# Reading a minibinder's interface with a Spo0A homolog

The target, a stage 0 sporulation protein A homolog from Desulfosporosinus: MPSELILVVDDNAGIRGLLKEVLESKGYKVEIAQNGKEAIEKFHKCVPSVVLLDSRMPGMNGVKVAEILKAVSPELPIIMISSYSEQRDIKIAQEKGFVSYSLTKPFDINEINKLLHTFLFHEVD

The starting design, an 85-residue minibinder: MSKEELEELREEMIEILYEMIEYAEKKDKEKLKEDVDRLKRKATFYVFETGANFRDDMEYLRKYLSQGNYEKLEKQLRKVIKKLR

Predicted complex (target, then binder):
Amino acid sequence: MPSELILVVDDNAGIRGLLKEVLESKGYKVEIAQNGKEAIEKFHKCVPSVVLLDSRMPGMNGVKVAEILKAVSPELPIIMISSYSEQRDIKIAQEKGFVSYSLTKPFDINEINKLLHTFLFHEVD
Amino acid sequence: MSKEELEELREEMIEILYEMIEYAEKKDKEKLKEDVDRLKRKATFYVFETGANFRDDMEYLRKYLSQGNYEKLEKQLRKVIKKLR
């Protein structure tokens, strides 16, 4: 069975490494990107099944990345990872349909795993 | 991205869309699904560079393909081609 592809976009190398290691141990394929431009380039190579997306990154912020991806893949689940101070902007992005779910840092790896299961295995297509 | 590269990207997207019209006429659902993925990958760069929005277009394409409504699928594909020109 082909494994599902998760795109992890975060400018923090520690977070990228942690998420890649944990998710791969669960059987997912993981691509990483350190900024919005790299996320677009990775998407060009392969359409992921879910995106884990940091809300605050140098250059292009995560909401803008989500908007771009949803402009071509409206069904793509995007889980935003944000600070508490960004929750209002993320809620607005959710109302516009750019963000499927948001998590506040510090996040729980078990919560991420539950969300991935929900979006990948329990959704009716 | 240069103006020339962007124009090549637009032409590639149009080429994929015409290819999809041919597959819609043949009712080749598997090839259409493959071309949807190709289109998404090219369109993401195009949206990044231009600010274009294909959200509704892609929702209609997905809807008609899942329904096997190839007539409406072809009409939607031609709408996207016009939008790119």
């Amino acid at each position: 069975m082909p494994s599902e592809l998760i795109l992890v976009v975060d400018d923090n190398a520690g977070i990228r490494g942690l998420l890649k290691e944990v998710l791969e141990s669960k059987g997912y394929k993981v691509e990483i990107a350190q900024n919005g431009k790299e996320a677009i380039e990775k998407f060009h190579k392969c359409v992921p099944s879910v995106v884990l997306l940091d809300s605050r990154m140098p250059g292009m912020n995560g909401v803008k990345v989500a908007e771009i991806l949803k402009a071509v893949s409206p069904e793509l689940p995007i889980i935003m990872i944000s600070s508490y101070s960004e929750q209002r902007d993320i809620k607005i992005a959710q109302e516009k349909g750019f963000v499927s779910y948001s998590l506040t840092k510090p996040f729980d790896i078990n919560e991420i795993n539950k969300l991935l299961h929900t979006f990948l295995f329990h959704e009716v297509d | 991205m240069s103006k020339e590269e962007l124009e090549e990207l637009r032409e590639e997207m149009i080429e994929i869309l015409y290819e999809m019209i041919e597959y819609a006429e043949k009712k080749d659902k598997e090839k259409l699904k493959e071309d949807v993925d190709r289109l998404k990958r090219k369109a993401t760069f195009y949206v990044f560079e231009t600010g274009a929005n294909f959200r509704d277009d892609m929702e209609y394409l997905r809807k008609y393909l899942s329904q096997g409504n190839y007539e409406k699928l072809e009409k939607q594909l031609r709408k996207v081609i016009k939008k790119l020109r």

The site on the target combines nonpolar helix residues (I40, F43, I68, A71, V72), nearby H44, and loop residues including V47, M60, S73, P74, E75 and G97. The binder meets it with its second and third helices and the loop between them. All structures and outcomes here come from computational prediction of the interface, not from measurement.

Each variant makes substitutions in the binder and is compared with the working design, the best so far.

## 1. Position 44

In the computational model, does T to L at position 44 tighten or loosen the complex?

It loosens it. The binder's T44, in helix 2, rests against target I40 and F43; with leucine, no reliable binding arrangement emerges. The longer side chain may not fit there.

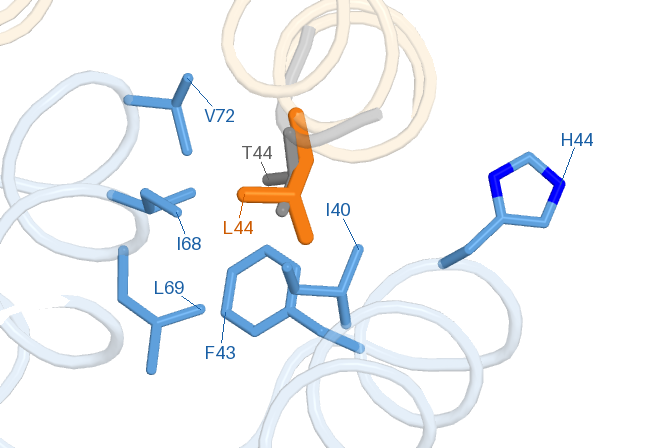
T to L at position 44 near target I40, F43 and V72, with the old side chain gray, the new one orange and target residues blue. These views use one predicted model apiece and draw its polar contacts as dashes; only those that persist from model to model count as bonds in the text.

## 2. Positions 47 and 59

Do V to T at position 47 and E to Q at position 59 leave predicted binding better or worse?

Much worse. The binder's V47 (helix 2) lies against target I68 and A71, and its E59 (helix 3) against target P74. The variant has no dependable placement. A hydroxyl on that nonpolar patch could be costly, but the two substitutions cannot be separated.

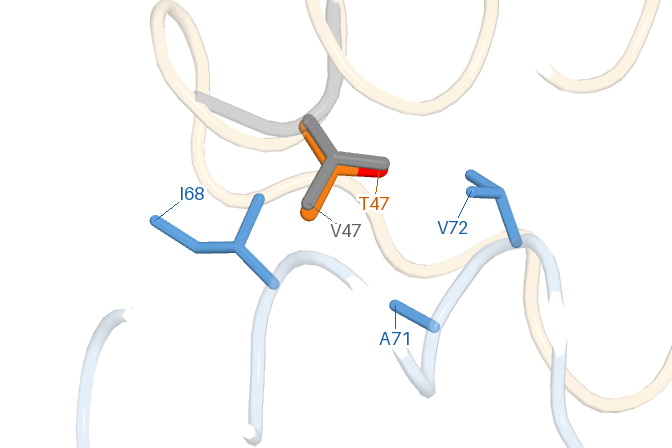
V to T at position 47, with target I68, A71 and V72.

## 3. Positions 40 and 58

True or false: K to N at position 40 with M to F at position 58 changes predicted binding very little.

False; it deteriorates sharply. The binder's K40 (helix 2) forms a salt bridge with target E75, and its M58 (helix 3) contacts target V72 and P74. The variant's placement is uncertain. Short, neutral asparagine cannot make that salt bridge, though either substitution could contribute.

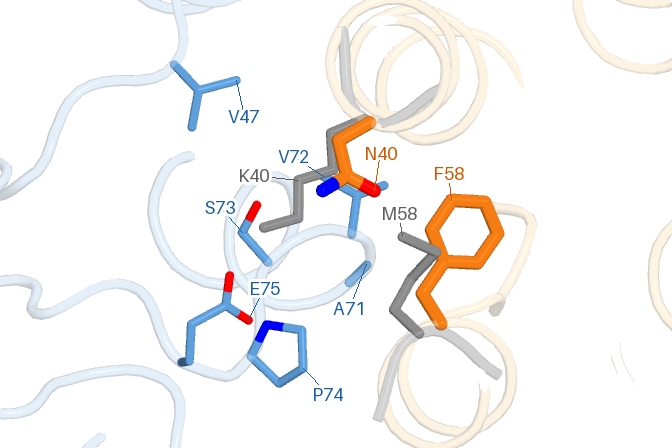
K to N at position 40 and M to F at position 58, with target V72, P74 and E75.

## 4. Position 58

Does M to F at position 58 alone give better predicted affinity?

No, poorer affinity, again without a reliable arrangement. Flexible methionine may adapt to target V72 and P74 where a rigid ring cannot. The drop is smaller than in variant 3, suggesting that asparagine adds a penalty there.

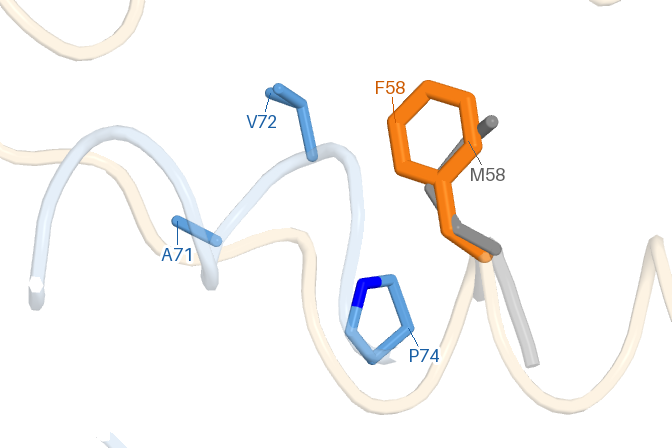
M to F at position 58, with target A71, V72 and P74.

## 5. Position 43

Following A to G at position 43, how does modelled binding compare with the working design's?

It is better. The binder's A43 (helix 2) presses on target V72. Glycine only grazes that residue, while the binder's loop residue F54 gains contact with it. Glycine usually destabilizes helices, but removing the methyl may let the surfaces settle together. This variant becomes the working design.

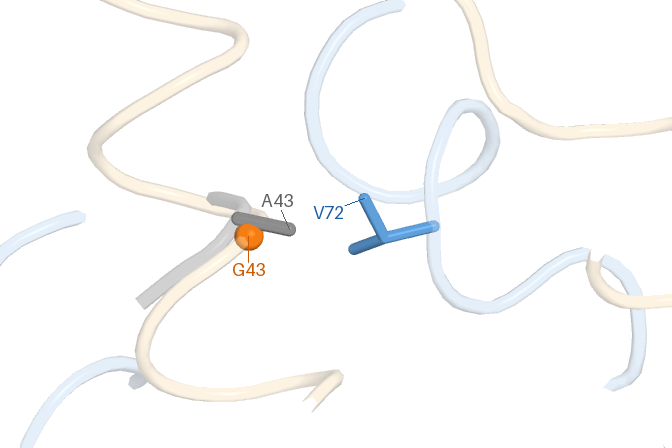
A to G at position 43, with target V72.

## 6. Positions 41 and 59

In the model, do R to Y at position 41 and E to Q at position 59 tighten or loosen the complex?

They loosen it greatly. The binder's R41 (helix 2) runs along target H44, K45, C46 and V47, while its E59 meets target P74. No convincing arrangement remains. Tyrosine may follow that stretch less well than flexible arginine, but glutamine at 59 also appears in variant 2, so the cause is unresolved.

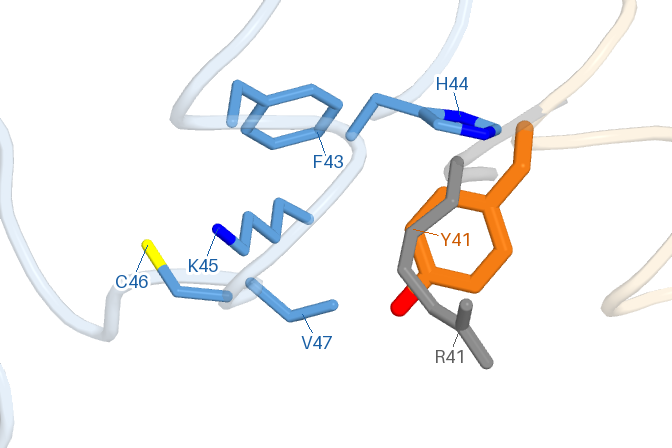
R to Y at position 41, with target H44, K45, C46 and V47.

## 7. Position 55

Does R to S at position 55 leave predicted binding better or worse?

Far worse. The binder's R55 (helix 3) contacts target A71, P74 and G97, shares a backbone hydrogen bond with A71, and hydrogen-bonds to the backbone of K96 and G97. The serine variant cannot be placed reliably, suggesting that this working design depends on arginine's reach.

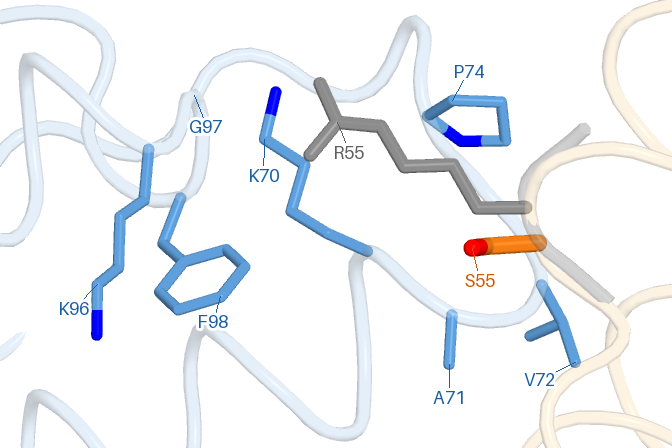
R to S at position 55, with target A71, P74, K96 and G97.

## 8. Position 55

True or false: R to E at position 55 changes predicted binding very little.

False; it deteriorates steeply, leaving no trustworthy arrangement. Arginine can donate hydrogen bonds to the backbone carbonyls of target K96 and G97. Glutamate cannot, and its negative charge probably suits those oxygens poorly.

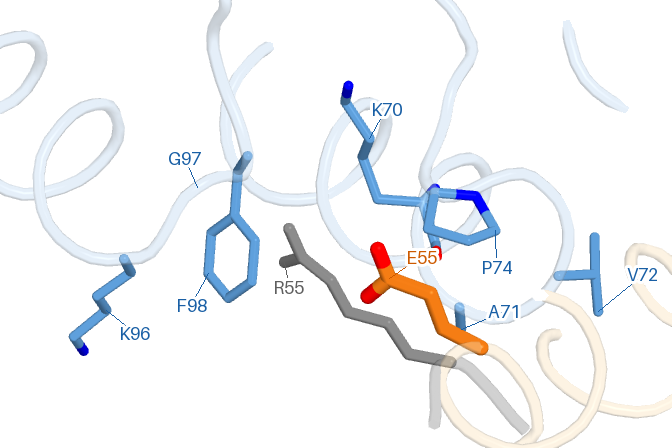
R to E at position 55, with target A71, P74, K96 and G97.

## 9. Positions 37 and 41

Do D to Y at position 37 and R to Y at position 41 give better predicted affinity?

No, much poorer affinity. The binder's D37 (helix 2) only brushes target V47, while its R41 lines target H44 through V47. The variant's placement is unresolved. Both variants with tyrosine at 41 fare badly, which casts suspicion on it, though neither isolates it.

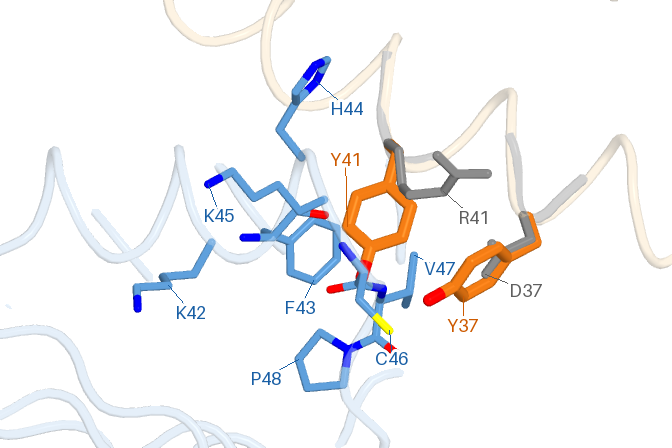
D to Y at position 37 and R to Y at position 41, with target H44, K45, C46 and V47.

## 10. Position 44

Following T to V at position 44, how does modelled binding compare with the working design's?

It is far better. Valine keeps threonine's contacts with target I40 and F43 and adds H44 and V72. The binder's K40 gains contact with target F43 and S73, including a hydrogen bond to S73. Meanwhile, binder F54 loses target V72, and binder R55 stops packing against target A71.

Valine has threonine's shape with a methyl replacing the hydroxyl. Given leucine's result, this spot seems to favor a compact nonpolar side chain. This variant becomes the working design.

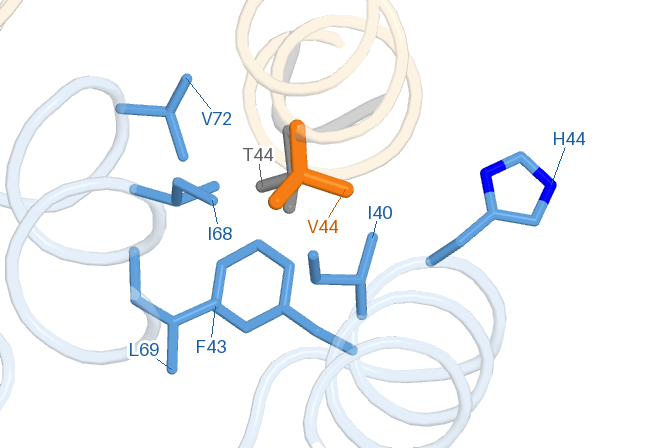
T to V at position 44, with target I40, F43, H44 and V72.

## 11. Position 55

In the model, does R to S at position 55 now tighten or loosen the complex?

Neither; it is about unchanged. Serine loses arginine's contacts with target K96 and G97 but keeps P74 and the backbone hydrogen bond to A71. Both serine and the binder's N53 now nestle against target A71. The contrast with variant 7 suggests that valine at 44 makes arginine's reach dispensable. The working design keeps R55.

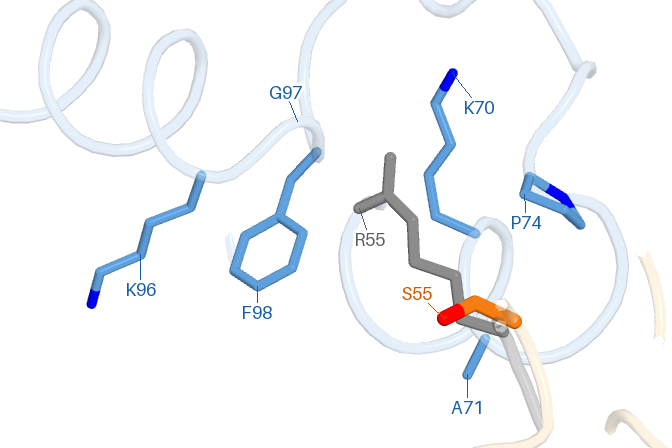
R to S at position 55, with target A71, P74, K96 and G97.

## 12. Position 43

Does G to K at position 43 leave predicted binding better or worse?

Much worse. The binder's G43 just skims target V72, and lysine leaves no credible arrangement. With glycine ahead of alanine too, the likely explanation is that there is little room here.

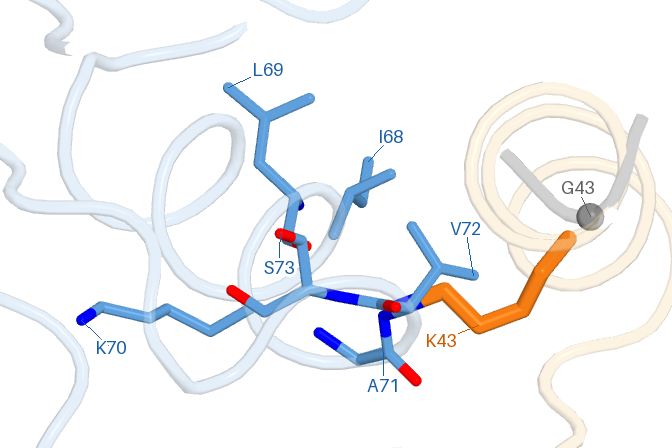
G to K at position 43, with target A71, V72 and S73.

## 13. Position 72

True or false: K to N at position 72 changes predicted binding very little.

True. This binder position lies in helix 4, and neither side chain makes steady contact with the target, which probably explains the indifference. The working design keeps lysine.

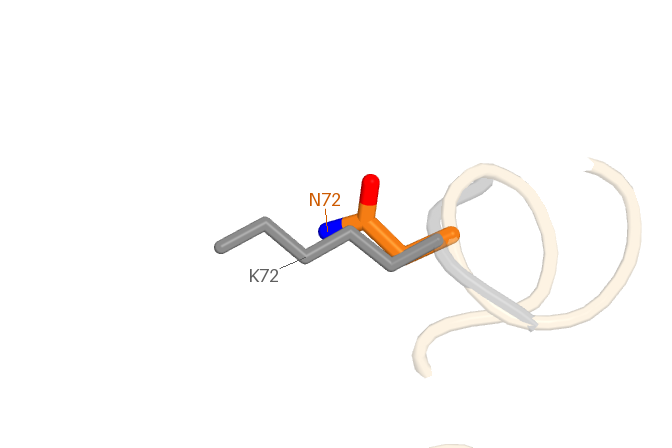
K to N at position 72, with no target residue close enough to draw.

## 14. Position 40

Does K to Y at position 40 give better predicted affinity?

No, far poorer affinity. Tyrosine retains lysine's contacts with target F43, V47 and S73 and adds V72, but loses the hydrogen bond to S73 and the salt bridge with E75. The binder's R55 also loses target P74. Extra packing apparently cannot replace the charged amine, a reading consistent with variant 3.

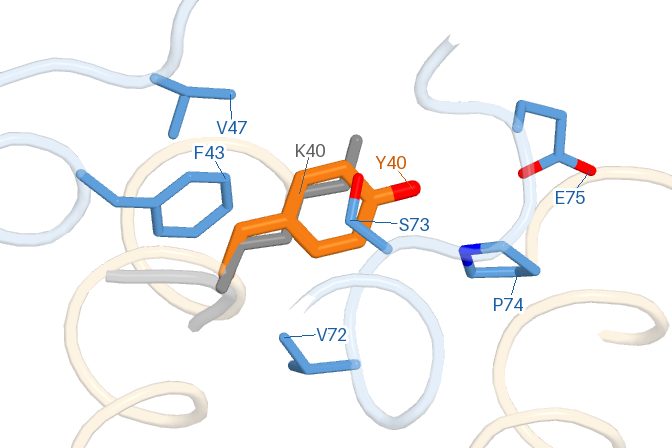
K to Y at position 40, with target F43, V47, S73 and E75.

## 15. Positions 42 and 45

Following K to W at position 42 and F to L at position 45, how does modelled binding compare with the working design's?

It is better. Both positions lie in helix 2. Lysine at 42 hardly reaches target H44, whereas tryptophan lies against it. Leucine at 45 keeps target H44 but gives up phenylalanine's contacts with I40 and E41, and the binder's R41 loses target C46. Tryptophan's broad ring may suit the histidine, but neither substitution can be credited alone. Both enter the working design.

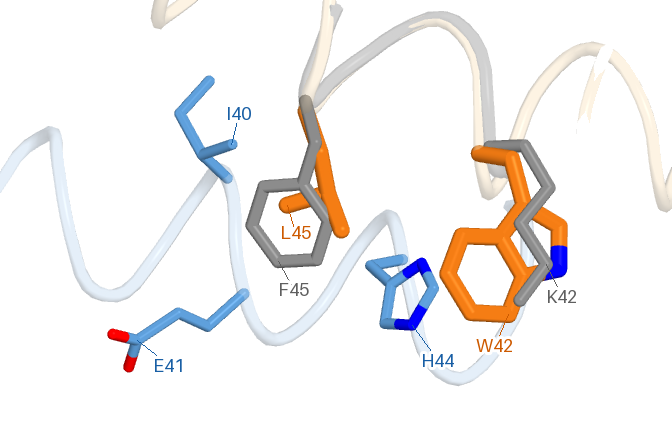
K to W at position 42 and F to L at position 45, with target I40, E41 and H44.

## 16. Position 48

In the model, does F to M at position 48 tighten or loosen the complex?

Neither; it stays about the same. At this helix 2 position, methionine keeps target I40 and M60 and trades K37 for I68, while the binder's K40 gains target V72. Either nonpolar side chain seems able to cover the patch. The working design keeps F48.

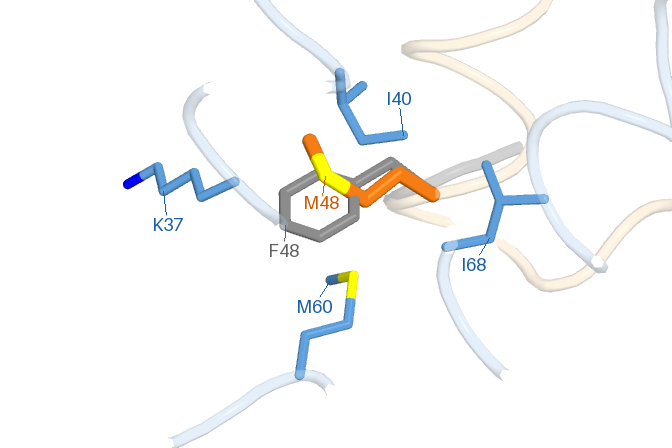
F to M at position 48, with target K37, I40, M60 and I68.

## The final design and what the target favors

The best design overall is variant 15: MSKEELEELREEMIEILYEMIEYAEKKDKEKLKEDVDRLKRWGVLYVFETGANFRDDMEYLRKYLSQGNYEKLEKQLRKVIKKLR

It carries K to W at position 42, A to G at position 43, T to V at position 44 and F to L at position 45. Its interface is modelled with confidence, and it is predicted to bind far better than the start.

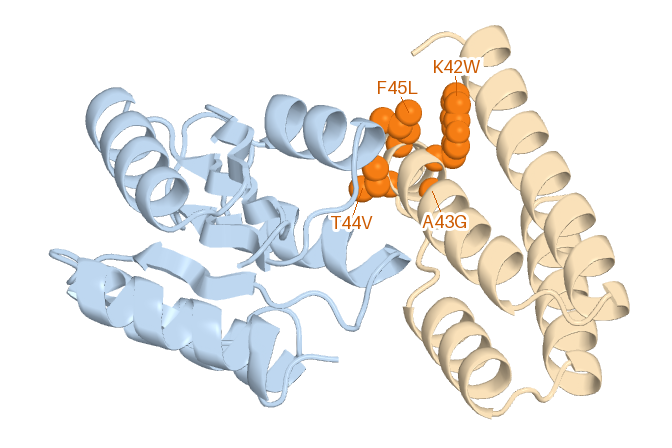
The whole final complex, with the target pale blue, the binder pale orange and side chains that differ from the start as orange spheres.

The predictions favor a closely fitted nonpolar core: compact valine at binder position 44 against target I40, F43, H44 and V72, with glycine beside it at 43. Binder V47 covers target I68 and A71, flexible M58 meets target V72 and P74, and position 48 accepts phenylalanine or methionine. Binder W42 and L45 are favored as a pair against target H44.

At the edges, the predictions favor lysine at binder position 40, reaching target S73 and E75. Binder R41 hydrogen-bonds to target H44, binder R62 pairs with target E75, and the backbone at binder 54 and 55 bonds to target A71. Serine can replace R55, but only in the design tested with V44.

The modelled results argue against added bulk at binder 43, 44 or 58, losing the positive charge at 40, and glutamate at 55 in the design where it is tested. Tyrosine at 37 or 41, threonine at 47 and glutamine at 59 remain suspect, since they appear only in pairs that weaken predicted binding.